Mutating a nanobody against a Lactiplantibacillus PTS EIIA type-2 protein

The target is a PTS EIIA type-2 domain-containing protein from Lactiplantibacillus, or possibly one domain of it.

Target sequence: MKSKIMKLVLWDSVVTTKKALFDQVATLLQENGVIESPKQAIKLWQQREKMGSTMIDQLLAAPHAQGRSIKRNTVVLVHTCKPIQQWDEHDDAQNFIFCCIQKDISKLDADTITRTLKLAISDNSQHAFQQNAKSQIIKTLDF

Starting nanobody: DVQLVESGGGLVQPGGSLRLSCAASESHIRLYDMAWYRQGPGEQRELVAVINVVDRTKYADSVKGRFTISRDNAKNMVYLLMSNLRPEDTAVYYCNRLGGTPWGQGTQVTVSS

This is the structural model for those sequences.
Amino acid sequence: MKSKIMKLVLWDSVVTTKKALFDQVATLLQENGVIESPKQAIKLWQQREKMGSTMIDQLLAAPHAQGRSIKRNTVVLVHTCKPIQQWDEHDDAQNFIFCCIQKDISKLDADTITRTLKLAISDNSQHAFQQNAKSQIIKTLDF
Amino acid sequence: DVQLVESGGGLVQPGGSLRLSCAASESHIRLYDMAWYRQGPGEQRELVAVINVVDRTKYADSVKGRFTISRDNAKNMVYLLMSNLRPEDTAVYYCNRLGGTPWGQGTQVTVSS
């Protein structure tokens, strides 16, 4: 059985703050039926961010949250035109893999998300992120 | 909703090694940053090691170079390999998701002659 994770792309976003990006991604998730309201996703991500950094590599963050309000397991690949300064206390981020996770996620879907994140920190992916190579990133992460 | 059971503690001499294990019940720990904490007598619980969702690690300065956190997502296990143990490492060790509750019973590590 193949994974049923929804994959969305938000490339060259012009937002410059964490709050604005959360708003933008949450709106995209609502438009795709993943959540009923942006407030639900933002609350989950804010709660996760309080627990510790979501940076997984230089300029790359993976904001992730799990909750009953998530209607479908979803990964959103995001690139912003300029780095968002101080994504956490000390690090900027410009590339993002937002993960929205259902409470009872299957092993297959959990493995797929984990594999996507590990591919995103590979040397090949980091080179492609540095070059802003959208098509190469989409292909490498199987978006 | 993840239940975590720590094991592998014991009495060791200074310079010795131990491997702690943390068994998770039904949850997929692979989607969480997992951590080991410790609490010495009369002390606050302190963060010792973290392994994030992509298996990158961070350590408290007091254990860096001596301790290694790892995990096996297929078995829902998290490990702490402790080398070159010192009396100051004596504590109850706890496993949890980073920032998570509740706490398990922990596993006692005692480093003494």

The target's site combines a hydrophobic surface (I56, I101, I105, A110, I113, L117, I121) with polar H64, Q66 and T114 and charged R48, D57, K107, D111 and K118, and also takes in M51. The starting binder meets it mostly through CDR1 and CDR2. Numbering is sequential along each chain, with no antibody scheme.

Every structure and effect on binding here is a prediction model's estimate, and none is measured. Each candidate mutates the best binder so far, called the parent, and is compared with it.

Swap in R30Q and R56K and the nanobody ends up a stronger predicted binder. Position 30 trades its salt bridge to target D111 for a hydrogen bond, stays against target A110 and reaches T114. Binder K56 keeps arginine's bonds to target D57 and the I56 backbone but leaves I121. Neither mutation can take sole credit, and both pass into the new parent.

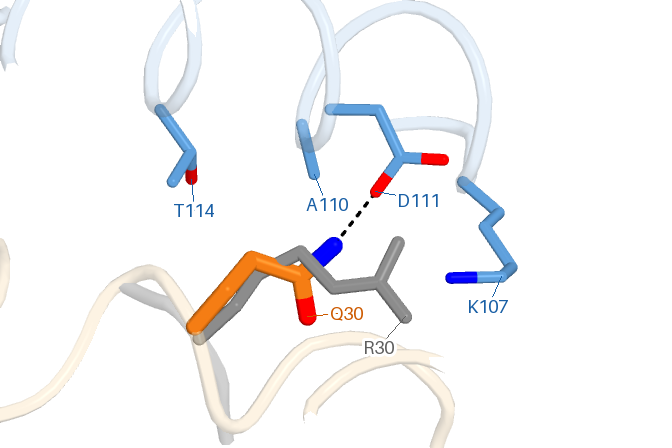
R30Q beside target K107, A110, D111 and T114, with the old side chain gray, the new one orange and the target's residues blue. In every panel, a dashed line is a polar contact in that particular model; the text follows the consensus of the predictions, so the two can differ.

With L31M and D55P, the binder is predicted to bind far less avidly. Methionine keeps most of leucine's hydrophobic partners but loses target I105, and proline removes the salt bridge to target K118. The missing charge or a constrained CDR2 backbone could contribute. The parent stays.

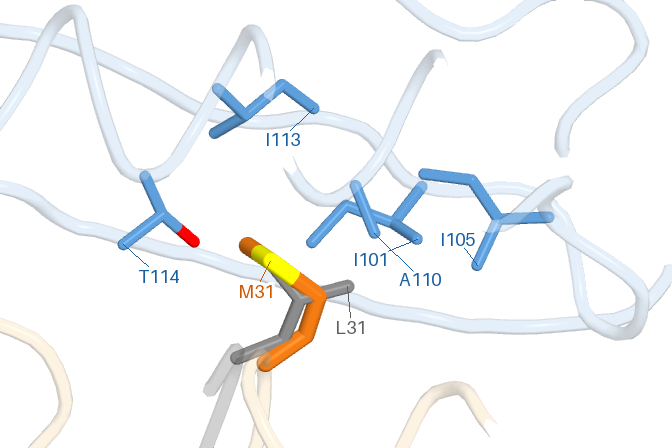
L31M among target I101, I105, A110 and I113.

Next come D33Q and V54F. This binder is computed to bind far more weakly than the parent. It cannot be placed reliably, so its contacts are unknown. In the parent, D33 pairs with target R48, and V54 nestles among target I56, L117, K118 and I121. Glutamine removes a charge, and phenylalanine may overfill the pocket.

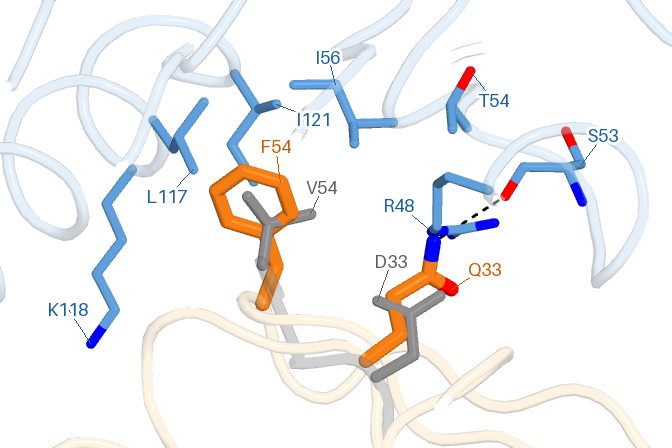
V54F and D33Q with target R48, I56, L117, K118 and I121.

After H28S and Q30W, the modelled binder holds on more loosely than the parent does. Serine gives up histidine's packing and backbone hydrogen bond with target I105. Tryptophan abandons target D111 for I101, A110 and I113, where binder L31 sits in the parent. The pose shifts and L31 moves toward target H64 and Q66, suggesting competition for one patch.

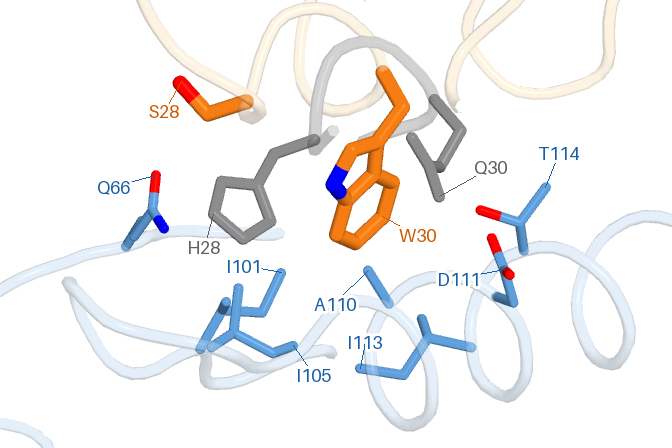
Q30W and H28S with target Q66, I101, I105, A110, D111 and I113.

Swap in S27H and N52G and the predicted result is a weaker binder. Position 27 has no lasting contact either way. Binder N52 only grazes target M55 and I56, yet in this candidate binder K56 loses its bonds to target I56 and D57. Asparagine may help hold CDR2 in shape.

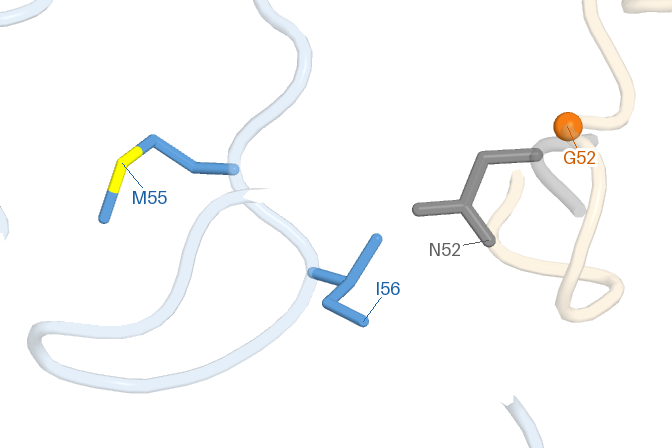
N52G near target M55 and I56.

With L31F and V54I, the binder is expected to bind less avidly. Binder F31 gains a backbone hydrogen bond to target H64 but leaves I105, while binder I54 keeps valine's partners. Binder Y32 also loses target Q66, and binder V53 loses target L117, so the added bulk may unsettle its neighbours.

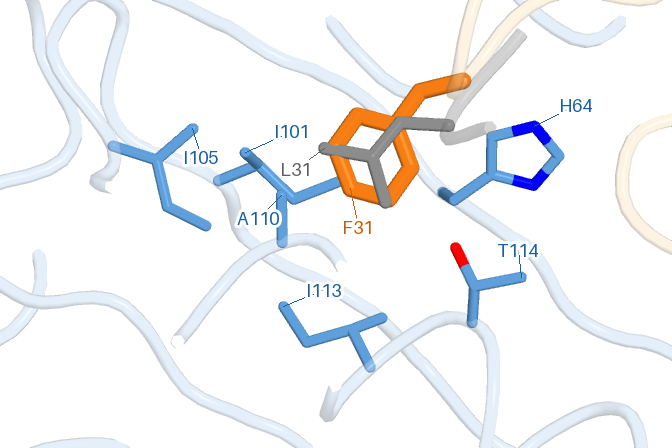
L31F with target H64, I101, I105, A110 and I113.

The next candidate carries H28Y and Q30F. It is predicted to bind more weakly than the parent. Phenylalanine, like tryptophan, drops the hydrogen bond to target D111 and moves onto the hydrophobic patch. The pose shifts, binder L31 loses target I105 and A110, and binder Y28 finds no stable partner. An aromatic at position 30 again appears to crowd L31.

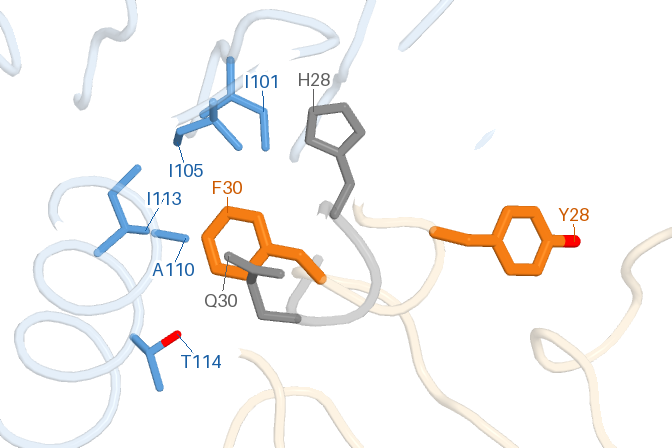
Q30F and H28Y with target I101, I105, A110 and I113, the old binder laid onto the new pose.

After L31F and G99P, the binder's predicted hold is looser than the parent's. Proline rests against target M51, which glycine only brushes. Binder F31 again exchanges target I105 for a backbone bond to H64, while binder V53 loses target L117 and binder Q30 shifts its hydrogen bonding away from target D111. The recurrence casts suspicion on phenylalanine without isolating it.

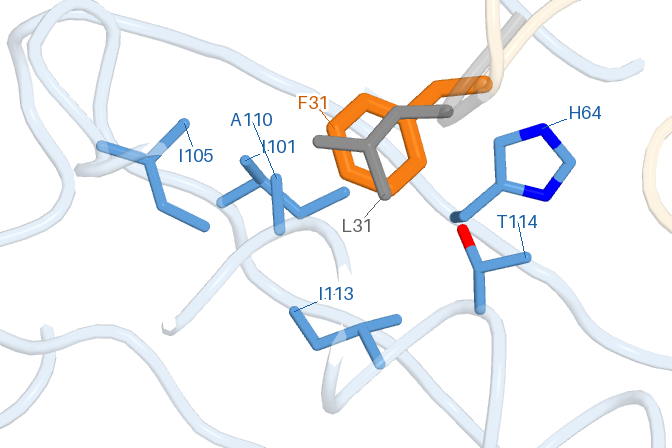
L31F beside target H64, I101, I105, I113 and T114.

Swap in Y32R and V54K and the nanobody ends up a far weaker predicted binder. No dependable pose emerges. The parent's Y32 hydrogen-bonds to target Q66, and its V54 occupies a largely nonpolar pocket. Lysine there would plausibly bury a positive charge next to target K118.

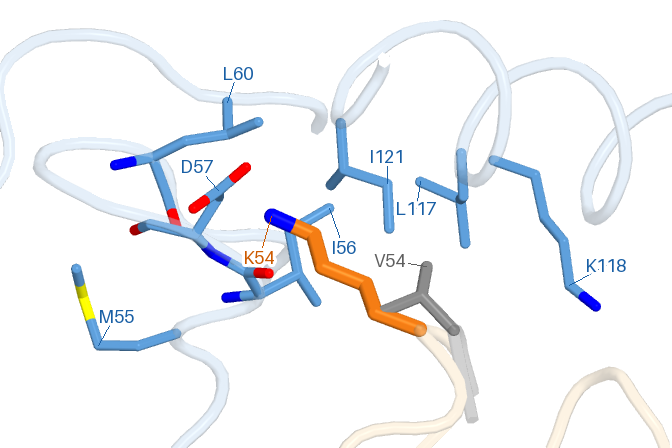
V54K with target I56, L117, K118 and I121, the variant laid onto the parent's pose.

With H28Y and G100H, the binder is predicted to bind more avidly. Tyrosine loses histidine's hydrogen bond to the target backbone but lies against I105 and K107. Binder H100 reaches target M51, which G100 does not, and binder Q30 adds hydrogen bonds to target K107, T114 and the A110 backbone. Y28 finds partners here that it lacks alongside F30, so its fit probably depends on that neighbour. This candidate becomes the parent.

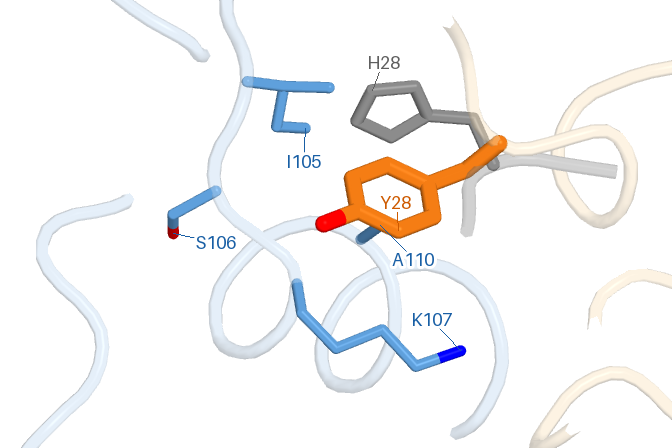
H28Y with target I105, S106, K107 and A110.

Next come Y32F and K56R. This binder is computed to bind about as strongly as the parent. Without its hydroxyl, ring 32 leans on target Q66 instead of hydrogen-bonding to it. Arginine repeats lysine's bonds to target D57 and the I56 backbone. Both conservative mutations seem tolerated, but neither is kept.

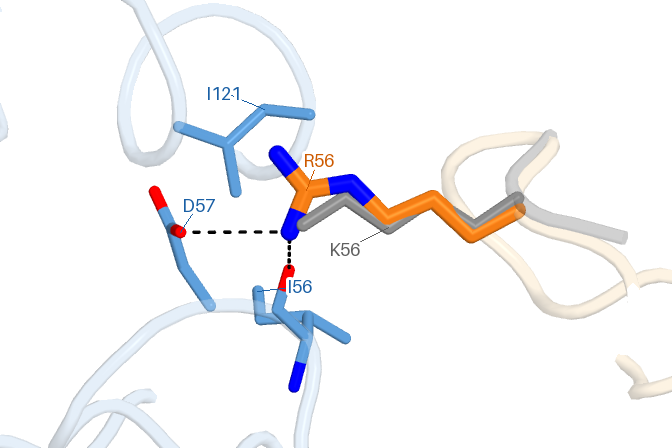
K56R with target I56, D57 and I121.

After Y32R and D33G, the modelled binder holds on more loosely than the parent does. Arginine preserves the hydrogen bond to target Q66, but glycine cannot pair with target R48. Contacts with target K107 and M51 also fall away. The lost salt bridge is a likely contributor.

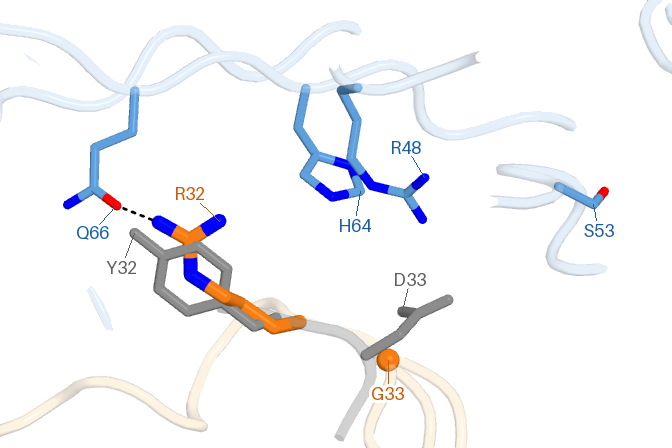
Y32R and D33G with target R48, S53, H64 and Q66.

Swap L31F and V54I into this newer parent and the predicted result is a far weaker binder. Both positions keep their partners, and the backbone of binder F31 bonds to target H64, but binder K56 loses its salt bridge to target D57. Extra bulk may displace CDR2, though the contacts hardly explain so large a drop.

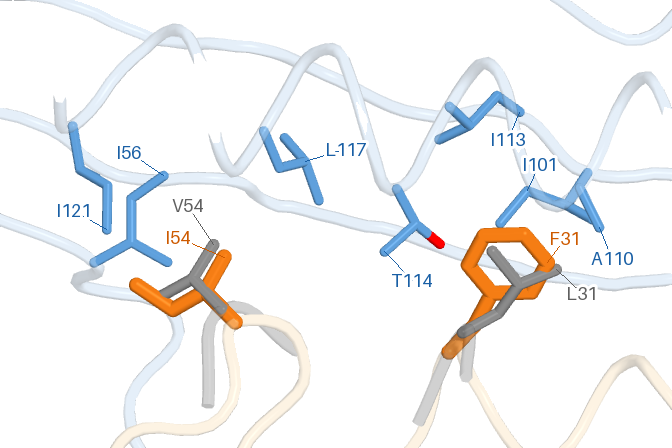
L31F and V54I with target I56, I101, A110, I113, L117 and I121.

With V54A and L98S, the binder is expected to bind far less avidly. Alanine still touches target L117 and I121 but no longer reaches I56 or K118. Serine loses leucine's faint contact with target M51 and G52, and binder Q30 sheds much of its hydrogen bonding. An underfilled pocket around position 54 is a plausible cause.

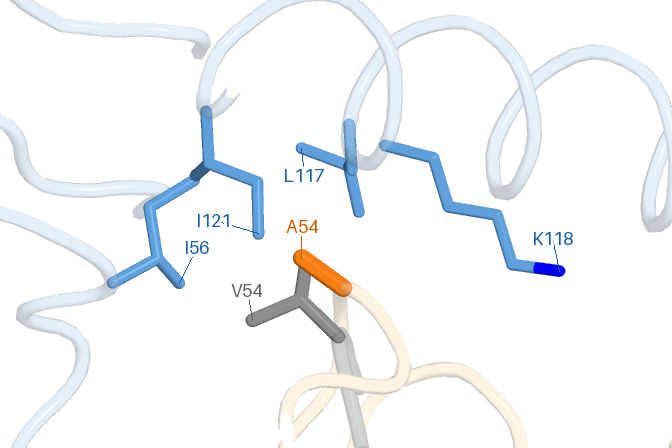
V54A among target I56, L117, K118 and I121.

The next candidate carries Y28D and Q30R. It is predicted to bind more weakly than the parent. Aspartate only skims the target where tyrosine lies against I105 and K107. Arginine restores the salt bridge to target D111, but replaces glutamine's hydrogen bond network and brings positive charge close to target K107, which may repel it.

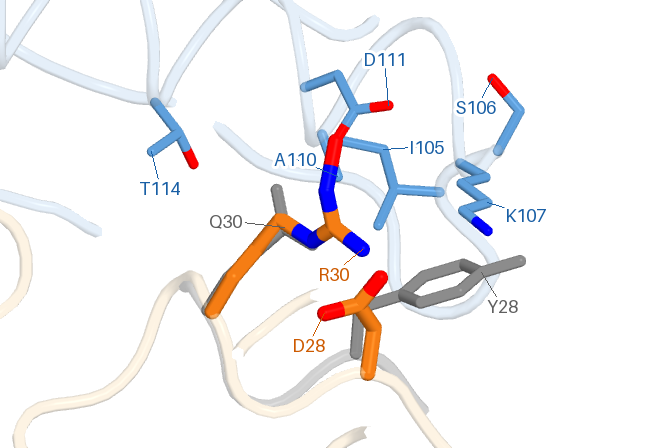
Q30R and Y28D with target I105, K107, A110, D111 and T114.

After V53I and T101A, the modelled binder holds on more tightly than the parent does. Binder I53 meets target H64 and L117 just as valine does, and binder position 101 has no steady partner before or after. Binder L31 slips off target I105, and binder V54 off target K118. Isoleucine may fill its space better, but the contacts leave the gain unexplained. Both mutations are carried forward.

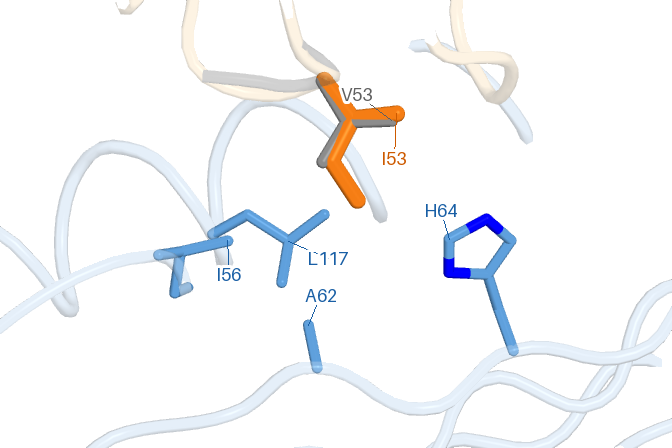
V53I with target I56, A62, H64 and L117.

Swap in L31I and L98I and the nanobody ends up a weaker predicted binder. Binder I98 settles more fully against target M51 than leucine does. However, binder I31 loses target I113, and binder Q30 loses its bonds to target K107, T114 and the A110 backbone. Branching closer to the backbone may suit position 31 poorly.

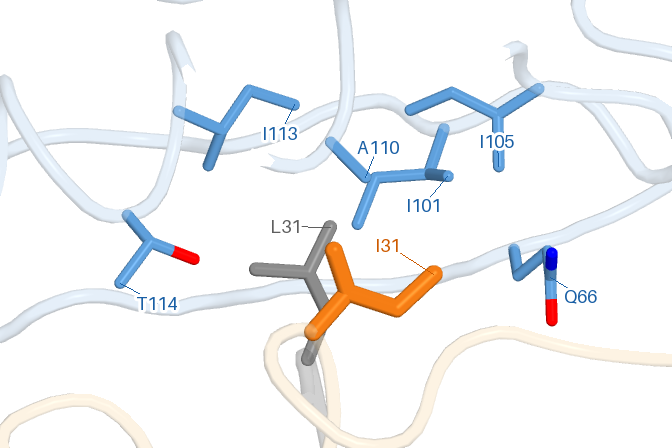
L31I with target I101, I105, A110, I113 and T114.

With Y32A and G99M, the binder is predicted to bind less avidly. Alanine cannot reach target Q66, although binder R97 now bonds to it. Methionine meets target R48, while binder H100 loses target M51 and binder Y28 loses target K107. The new contacts apparently do not repay these losses, and the parent stays.

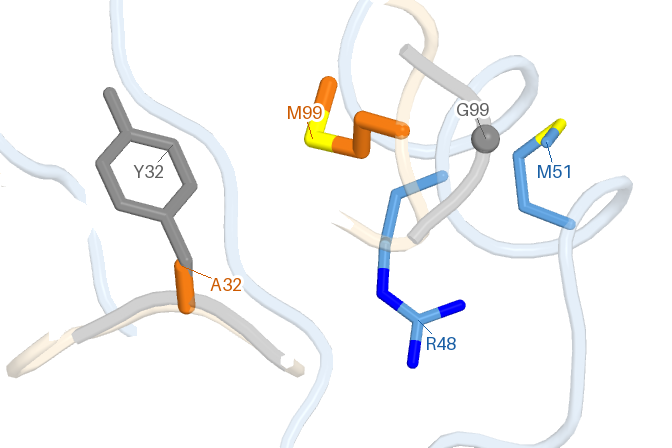
G99M and Y32A with target R48 and M51, the old binder laid onto the new pose.

The best design overall carries H28Y, R30Q, V53I, R56K, G100H and T101A. It is predicted to bind far better than the starting nanobody, with a confidently modelled interface.

Final sequence: DVQLVESGGGLVQPGGSLRLSCAASESYIQLYDMAWYRQGPGEQRELVAVINIVDKTKYADSVKGRFTISRDNAKNMVYLLMSNLRPEDTAVYYCNRLGHAPWGQGTQVTVSS

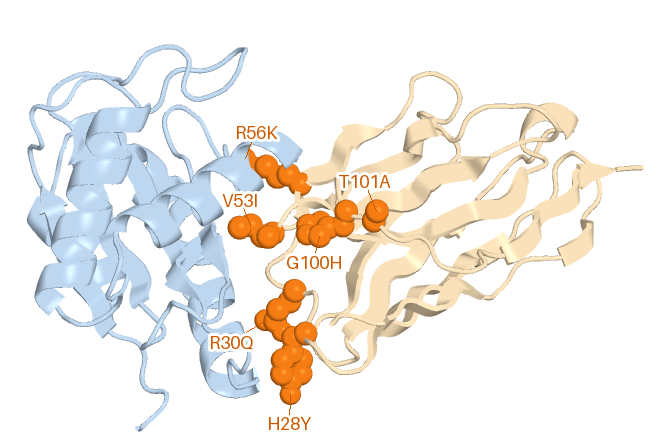
The whole final complex, target pale blue and binder pale orange, with side chains that differ from the start as orange spheres.

Because the mutations come in pairs, preferences at single positions are inferences. The predictions favor a closely fitted aliphatic core on the binder: leucine at 31 against target I101, A110 and I113, isoleucine at 53 against target H64 and L117, and valine at 54 among target I56, L117 and I121.

Around that core, they favor glutamine at binder position 30 for hydrogen bonds to target K107, A110, D111 and T114. Rings suit the edges: tyrosine at 28 against target K107, tyrosine or phenylalanine at 32 by target Q66, and histidine at 100 on target M51. Binder D33, D55 and K56 complement target R48, K118 and D57 respectively, with arginine also tolerated at 56.

The predictions disfavor aromatics or arginine at binder position 30, reshaping L31, resizing or charging V54, removing the acids at 33 and 55, and stripping the side chains from Y32 or N52.